The starting design is a 74-residue minibinder that lays two helices against a mostly helical face of its target, a DUF1643 domain-containing protein from Paenibacillus. All structures and binding outcomes described here are model predictions, not measurements.

Target sequence: MVYTEEKIIESTAVMADNYQYRYRLTRIWDRKKEVVGVIMLNPSKANSLKTDNTIMNLTNYLIEKGYGGVDIVNMYAYMCRDPKKLKHRDQSFEALNNDYITQVADKRNIFIIAWRHKENIRRKREIENLLLPYASKLRCFEDNEGKSPRHPLHISDKWKIVPYSFRFRK

Starting design: MSDMTEEELEELILEVWAMQRVAAKAYLKLEDKIQASGGKGSEADRQMLKAIREEIRELVDLSNEIVDEIERLQ

This is the structural model for those sequences.
Amino acid sequence: MVYTEEKIIESTAVMADNYQYRYRLTRIWDRKKEVVGVIMLNPSKANSLKTDNTIMNLTNYLIEKGYGGVDIVNMYAYMCRDPKKLKHRDQSFEALNNDYITQVADKRNIFIIAWRHKENIRRKREIENLLLPYASKLRCFEDNEGKSPRHPLHISDKWKIVPYSFRFRK
Amino acid sequence: MSDMTEEELEELILEVWAMQRVAAKAYLKLEDKIQASGGKGSEADRQMLKAIREEIRELVDLSNEIVDEIERLQ
């Protein structure tokens, strides 16, 4: 039997300063299913329409796990491929990012910490402070070797979503 | 700041981060007001947006200074 299936992905992006900052990227493919929040390092290529390998792999993983969308925020809002270029950002626009982090953590029932162990510890401490009211919602990716938190660039169907405990020293 | 203990600096950084969030919310609220009026802010509105952004930059600089001092004490 030959048949046609149609699906719609609704995508929105919150941008500022001539598209130099992306605060939030939301993609919903099934409104009947749960949408999860995810925080990663920084935006690079993807916008409301254009995708990248990380978002593609994350989306496929979440579809397989039965979720209906993803609500993406980042440690940094400044659009760059190379994190070493974050020093060029205007802090007055960058600092607006925190509001979007808390909005997604508040709105979603699951909020996945998807940064790497090596990412800037000062920024992680600040974000964990922001997330204190949402501690029960926090999750992360655990890979096949039991390492967590993991960034989803190489996510596979065997990775797990597990509880995340605050890891800053204070 | 050189007289503060690490514990005192840890408390101070939390307050400075809270001030940053208040300033960011004020900025976004004024932007929303301007958008609600058709995207044409008065010159006073635009000067206020600029002033809030300068405050945010100063608060970020202060937080970086505090974190640098915490790290020096460790």
């Amino acid at each position: 039997m030959v048949y046609t299936e149609e699906k719609i992905i609704e995508s929105t992006a919150v941008m500022a300063d001539n598209y130099q900052y992306r605060y939030r990227l939301t993609r919903i493919w099934d409104r009947k299913k749960e949408v999860v929040g995810v925080i990663m390092l920084n935006p690079s290529k993807a916008n409301s329409l254009k995708t990248d390998n990380t978002i593609m792999n994350l989306t496929n993983y979440l579809i397989e796990k039965g979720y209906g969308g993803v609500d993406i925020v980042n440690m940094y809002a400044y659009m760059c491929r190379d994190p070493k270029k974050l020093k060029h950002r205007d802090q007055s626009f960058e600092a607006l990012n925190n509001d979007y982090i808390t909005q997604v953590a508040d709105k979603r029932n699951i909020f996945i910490i998807a940064w790497r162990h090596k990412e800037n510890i000062r920024r992680k401490r600040e974000i964990e402070n922001l997330l204190l009211p949402y501690a029960s919602k926090l999750r992360c990716f655990e890979d096949n070797e039991g390492k967590s938190p993991r960034h989803p660039l190489h996510i596979s169907d065997k990775w797990k979503i597990v509880p995340y405990s605050f890891r800053f020293r204070k | 700041m050189s007289d503060m203990t690490e514990e005192e600096l840890e408390e101070l950084i939390l307050e400075v981060w809270a001030m940053q969030r208040v300033a960011a919310k004020a900025y976004l609220k004024l932007e929303d007001k301007i958008q609600a009026s058709g995207g044409k802010g008065s010159e006073a509105d635009r000067q206020m947006l600029k002033a809030i952004r300068e405050e945010i930059r100063e608060l970020v600089d202060l937080s970086n200074e505090i974190v640098d001092e915490i790290e020096r004490l460790q």

On the binder's first helix, A24, Y27 and L28 gather around the target's L96, while W17 rests against its E126 and N129. The second helix runs from the target's D90 and S92 to its R122, with salt bridges at both ends. Each candidate carries mutations to the incumbent, the best binder design so far, and is compared with it.

The first candidate combines L28Y and R57M. L28 lies against the target's L96, D99 and Y100, and R57 pairs with its D90 and hydrogen-bonds to its S92. The candidate is a far poorer predicted binder, with no reliable placement on the target. Crowding by tyrosine or loss of the salt bridge could be responsible.

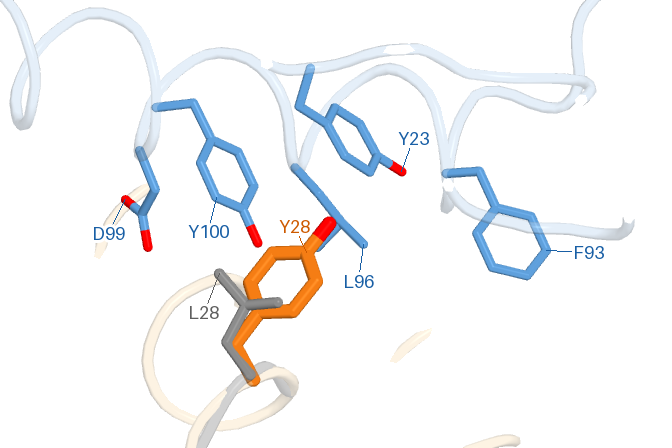
L28Y, overlaid on the earlier pose near target Y23, F93, L96, D99 and Y100, with the old side chain gray, the new one orange and target residues blue. Throughout, dashed lines are the polar contacts of just the one model drawn; the text counts only contacts that most of the models share.

Next come I13L and Q20E. I13 has no lasting target contact, and Q20 only grazes the target's E126. By the model, this design is more likely to bind, and it becomes the incumbent. The contacts do not explain why: L13 stays off the interface, E20 puts a like charge near E126, and the binder's L14 loses its packing against target N129.

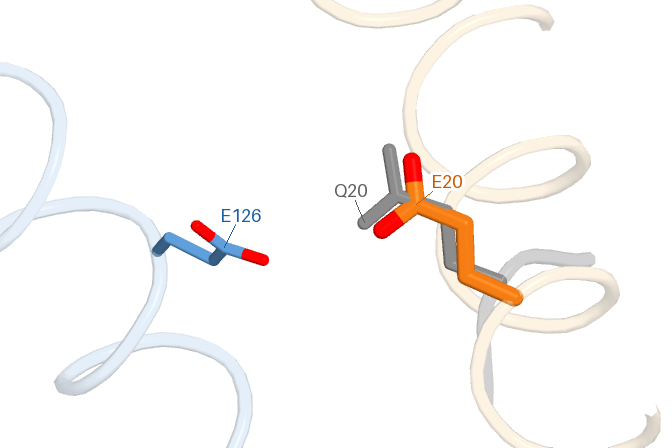
Q20E beside target E126.

R53E reverses the charge of an arginine that pairs with the target's D90, hydrogen-bonds to its S92 and rests on S92 and F93. The result is much less likely to bind, by the model, and has no dependable pose. Glutamate probably repels D90 while covering less of the adjoining surface.

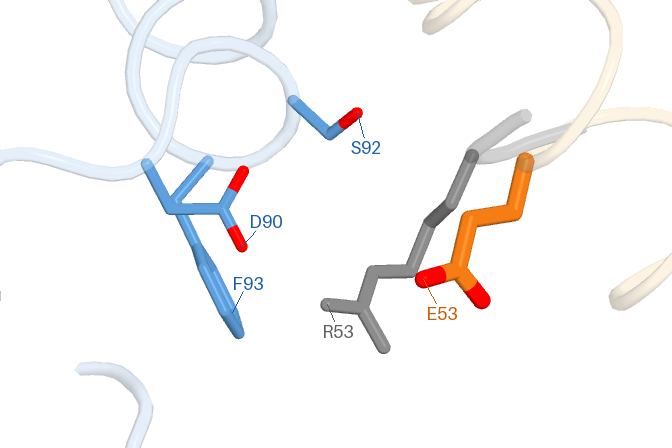
R53E with target D90, S92 and F93.

V67F enlarges a side chain that touches the target's R122. This gives a better predicted binder and a new incumbent. The ring reaches across the target's I121, R122 and R125, the binder's W17 also gains contact with R125, and its N64 packs against and hydrogen-bonds to R122. The long arginine side chains and the isoleucine seem to offer a surface that valine is too small to cover.

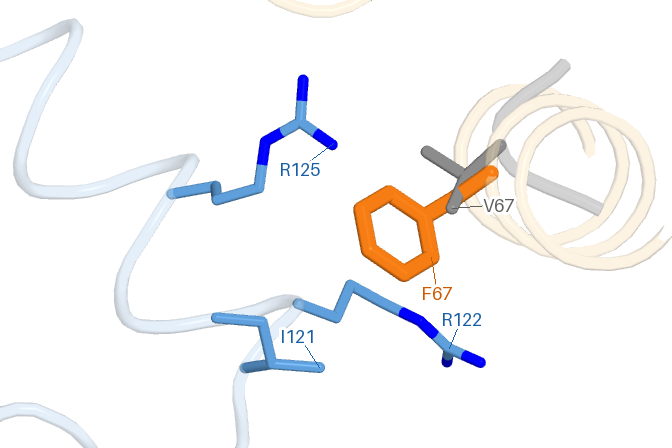
V67F with target I121, R122 and R125.

Another candidate joins K40P, R53F and N64D. K40 sits in a loop clear of the target, R53 holds the target's D90, S92 and F93, and N64 hydrogen-bonds to its R122. The predicted binder is about as good as the incumbent, which stays. P40 remains out of contact, and D64 forms a salt bridge to R122. F53 covers the same residues as the arginine and makes a backbone hydrogen bond with S92, suggesting that packing can stand in for charge here.

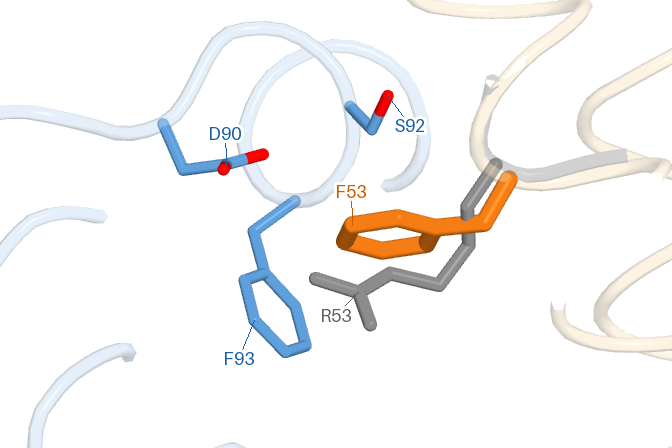
R53F with target D90, S92 and F93.

E20D and L28A shorten two side chains, one near the target's E126 and the other against its L96, D99 and Y100. The model finds binding far less likely and cannot place the candidate with confidence. Losing leucine's hydrophobic contact is a plausible cause, though E20D may contribute.

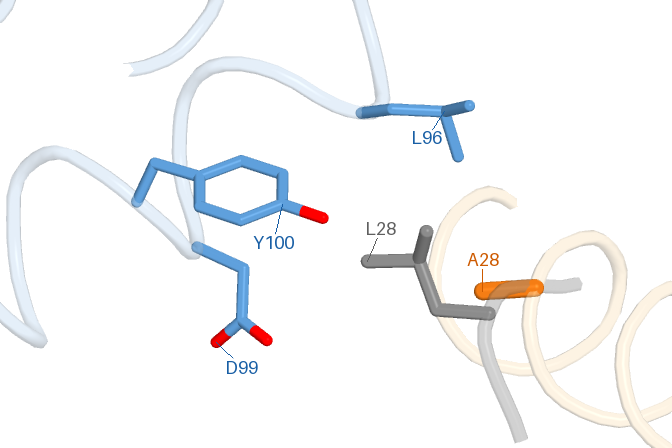
L28A with target L96, D99 and Y100.

A24F, R53K and V60A alter residues that meet, respectively, the target's L96, its D90, S92 and F93, and its Q91. Together they make a much poorer predicted binder whose position is uncertain. Phenylalanine may not fit in alanine's space, lysine may not reproduce arginine's contacts, and alanine may leave a gap at Q91.

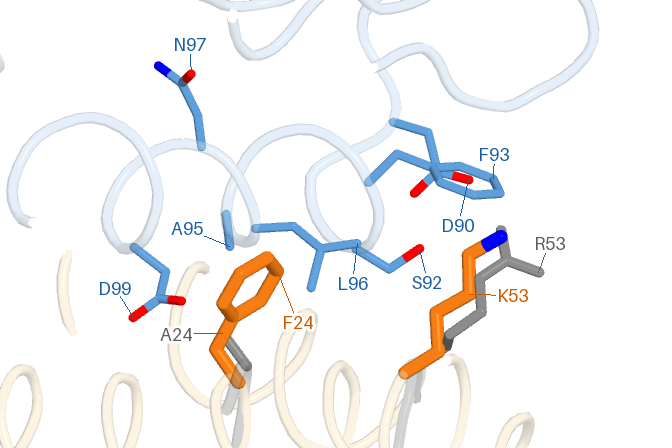
A24F and R53K, overlaid on the earlier pose, with target D90, S92, F93, A95, L96, N97 and D99.

The next combination is W17R, L28M and R53Q. W17 spans the target's R125, E126 and N129, L28 sits at its L96, D99 and Y100, and R53 at its D90, S92 and F93. Binding is much less likely, by the model, and no trustworthy pose emerges. With the interface altered in such separate places, no single mutation can be blamed.

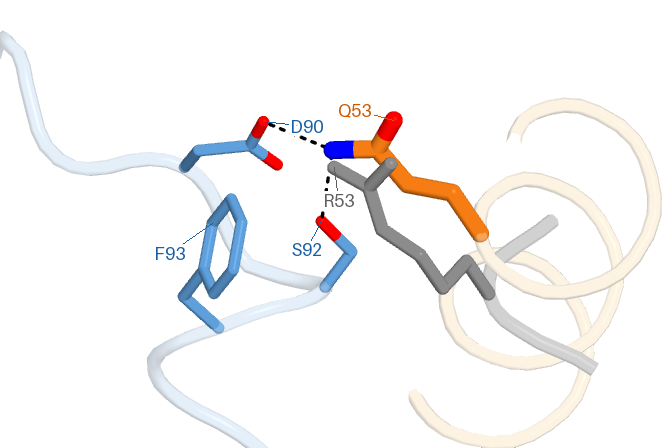
R53Q with target D90, S92 and F93.

I56V trims a residue resting on the target's S92, and F67Y adds a hydroxyl to the ring over its I121, R122 and R125. This is a far poorer predicted binder. V56 only brushes the target's Q91, S92 and A95. Y67 hydrogen-bonds to R125 but leaves I121, and the binder's W17 and N64 lose packing on R125 and R122. New polar contacts, including a salt bridge from binder E10 to R125, apparently fail to repay the lost packing.

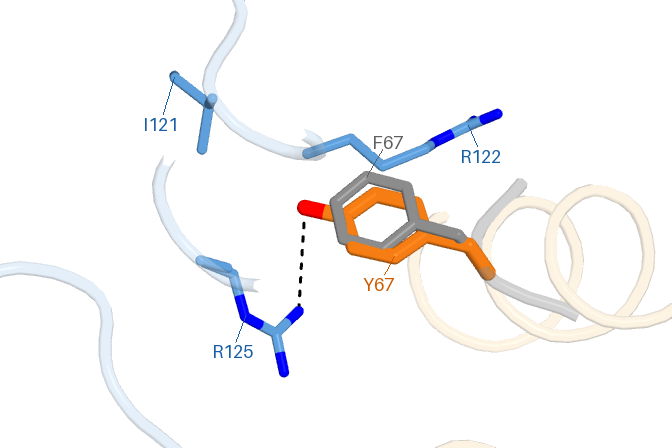
F67Y with target I121, R122 and R125.

M48R, R53F and E65R change two residues with no regular target contact, plus the arginine at the target's D90, S92 and F93. The candidate is a better predicted binder and takes over as incumbent. F53 again covers that patch and makes a backbone hydrogen bond with S92, while the binder's R57 trades its earlier S92 contacts for a backbone hydrogen bond. R48 and R65 stay off the target, though their added positive charge might matter. The earlier candidate containing R53F only drew level, so the ring cannot be given sole credit.

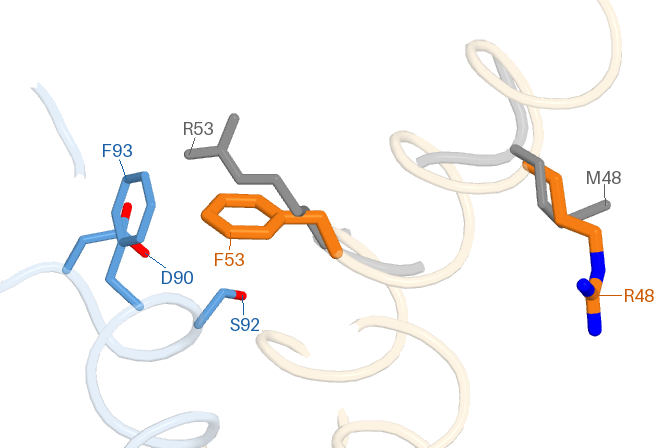
R53F and M48R, with target D90, S92 and F93.

W17N and V60Q put amides in place of the tryptophan on the target's R125, E126 and N129 and the valine on its Q91. By the model, the design is far less likely to bind, and it lacks a convincing pose. Removing nonpolar surface from both helices is the likely reason.

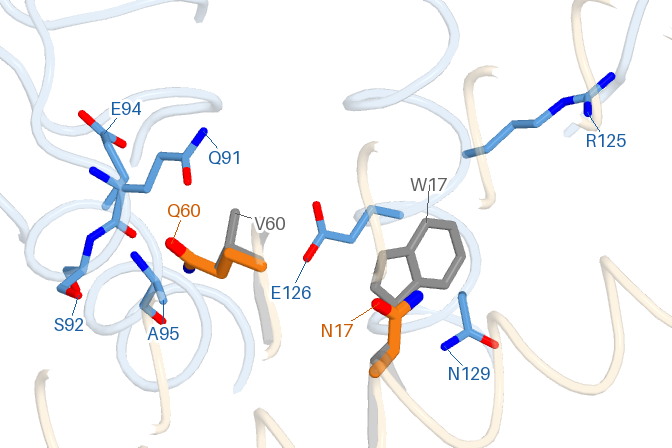
W17N and V60Q, overlaid on the earlier pose, with target Q91, S92, E94, A95, R125, E126 and N129.

In the candidate with E54Q, S63M and N64D, only N64 starts with a steady contact, against the target's R122. A much poorer predicted binder results. D64 forms a salt bridge to R122, M63 skims the target's E126, and Q54 stays clear. The binder's W17 shifts from target R125 to L130 and its F53 leaves target D90, hinting that the helices sit less well.

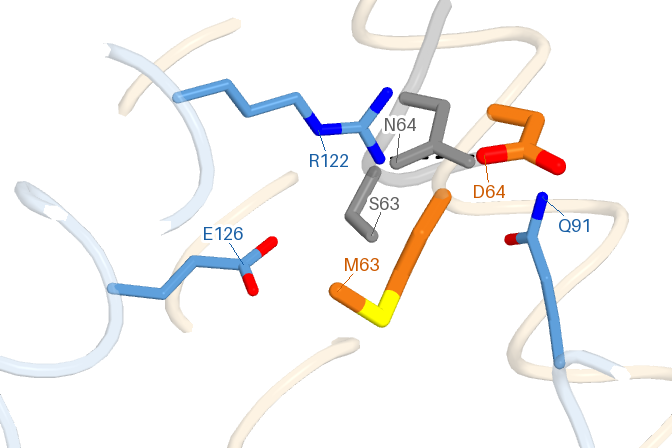
N64D and S63M with target Q91, R122 and E126.

D45E lengthens an acidic residue that makes no consistent target contact. The likelihood of binding is essentially unchanged, by the model, and the incumbent remains. E45 also lies off the interface and keeps the same charge, so little would be expected to change.

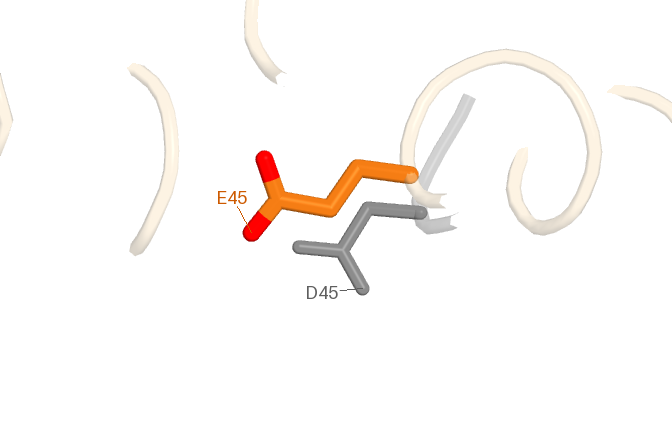
D45E, with no target residue close enough to be drawn.

L14Q and N64D replace a leucine that just reaches the target's N129 and the asparagine against its R122. The pair yields a poorer predicted binder. Q14 hydrogen-bonds to N129, and D64 both pairs with R122 and hydrogen-bonds to the target's Q91. However, the binder's F67 loses target I121 and its D68 loses the salt bridge to R122, so D64 may simply displace a useful partner.

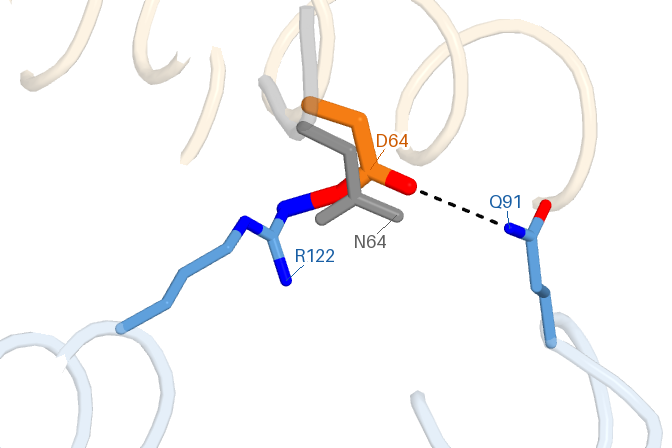
N64D with target Q91 and R122.

L14Q, V22I and S63M change the leucine at the edge of the target's N129 and two residues without stable contacts. This candidate is less likely to bind, by the model. Q14 and M63 make only glancing contacts, and I22 none. As in the other candidate with S63M, the binder's W17 moves from target R125 to L130 and its F53 leaves target D90, which suggests that methionine nudges the helices out of place.

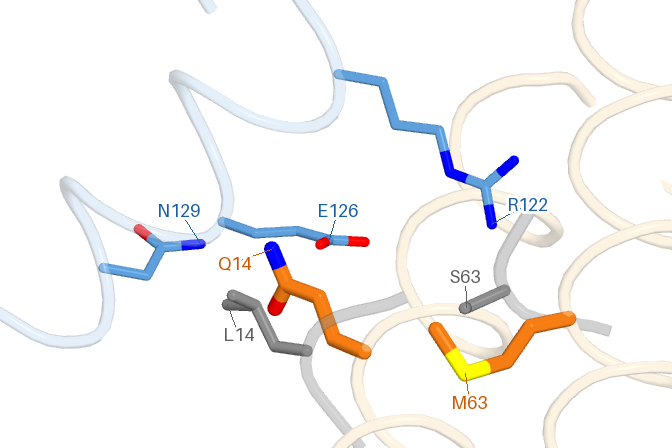
L14Q and S63M with target R122, E126 and N129.

The best design overall carries I13L, Q20E, M48R, R53F, E65R and V67F. It is a far better predicted binder than the starting design, and its interface is modelled with confidence.

Final design: MSDMTEEELEELLLEVWAMERVAAKAYLKLEDKIQASGGKGSEADRQRLKAIFEEIRELVDLSNRIFDEIERLQ

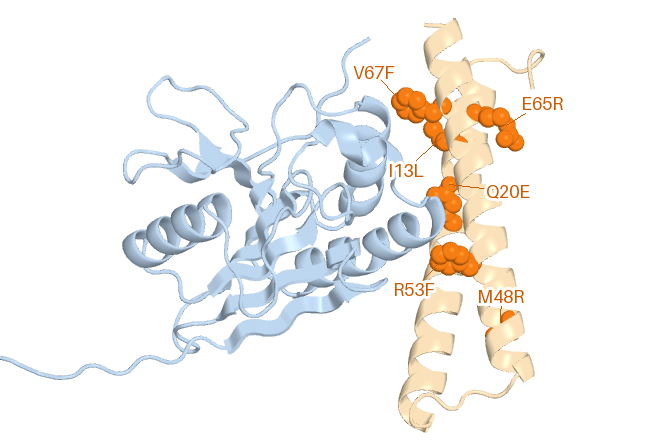
The final complex, with the target pale blue, the binder pale orange and side chains that differ from the start as orange spheres.

For this target, the predictions favor broad packing flanked by salt bridges. The clearest gain is phenylalanine at binder position 67, covering the target's I121, R122 and R125. Position 53 accepts arginine or phenylalanine against the target's D90, S92 and F93, but disfavors glutamate. The best design also keeps the binder's W17 over target R125, E126 and N129, its small A24 and hydrophobic L28 at target L96, and its I56 and V60 at target S92 and Q91, although these were only ever changed in combination. Binder K25, R57 and D68 supply the charges opposite target D99, D90 and R122. The predictions argue against shrinking the packing residues or making them polar, against methionine at binder position 63, and against adding a hydrogen bond or salt bridge, as with Y67 or D64, when existing packing is lost in exchange.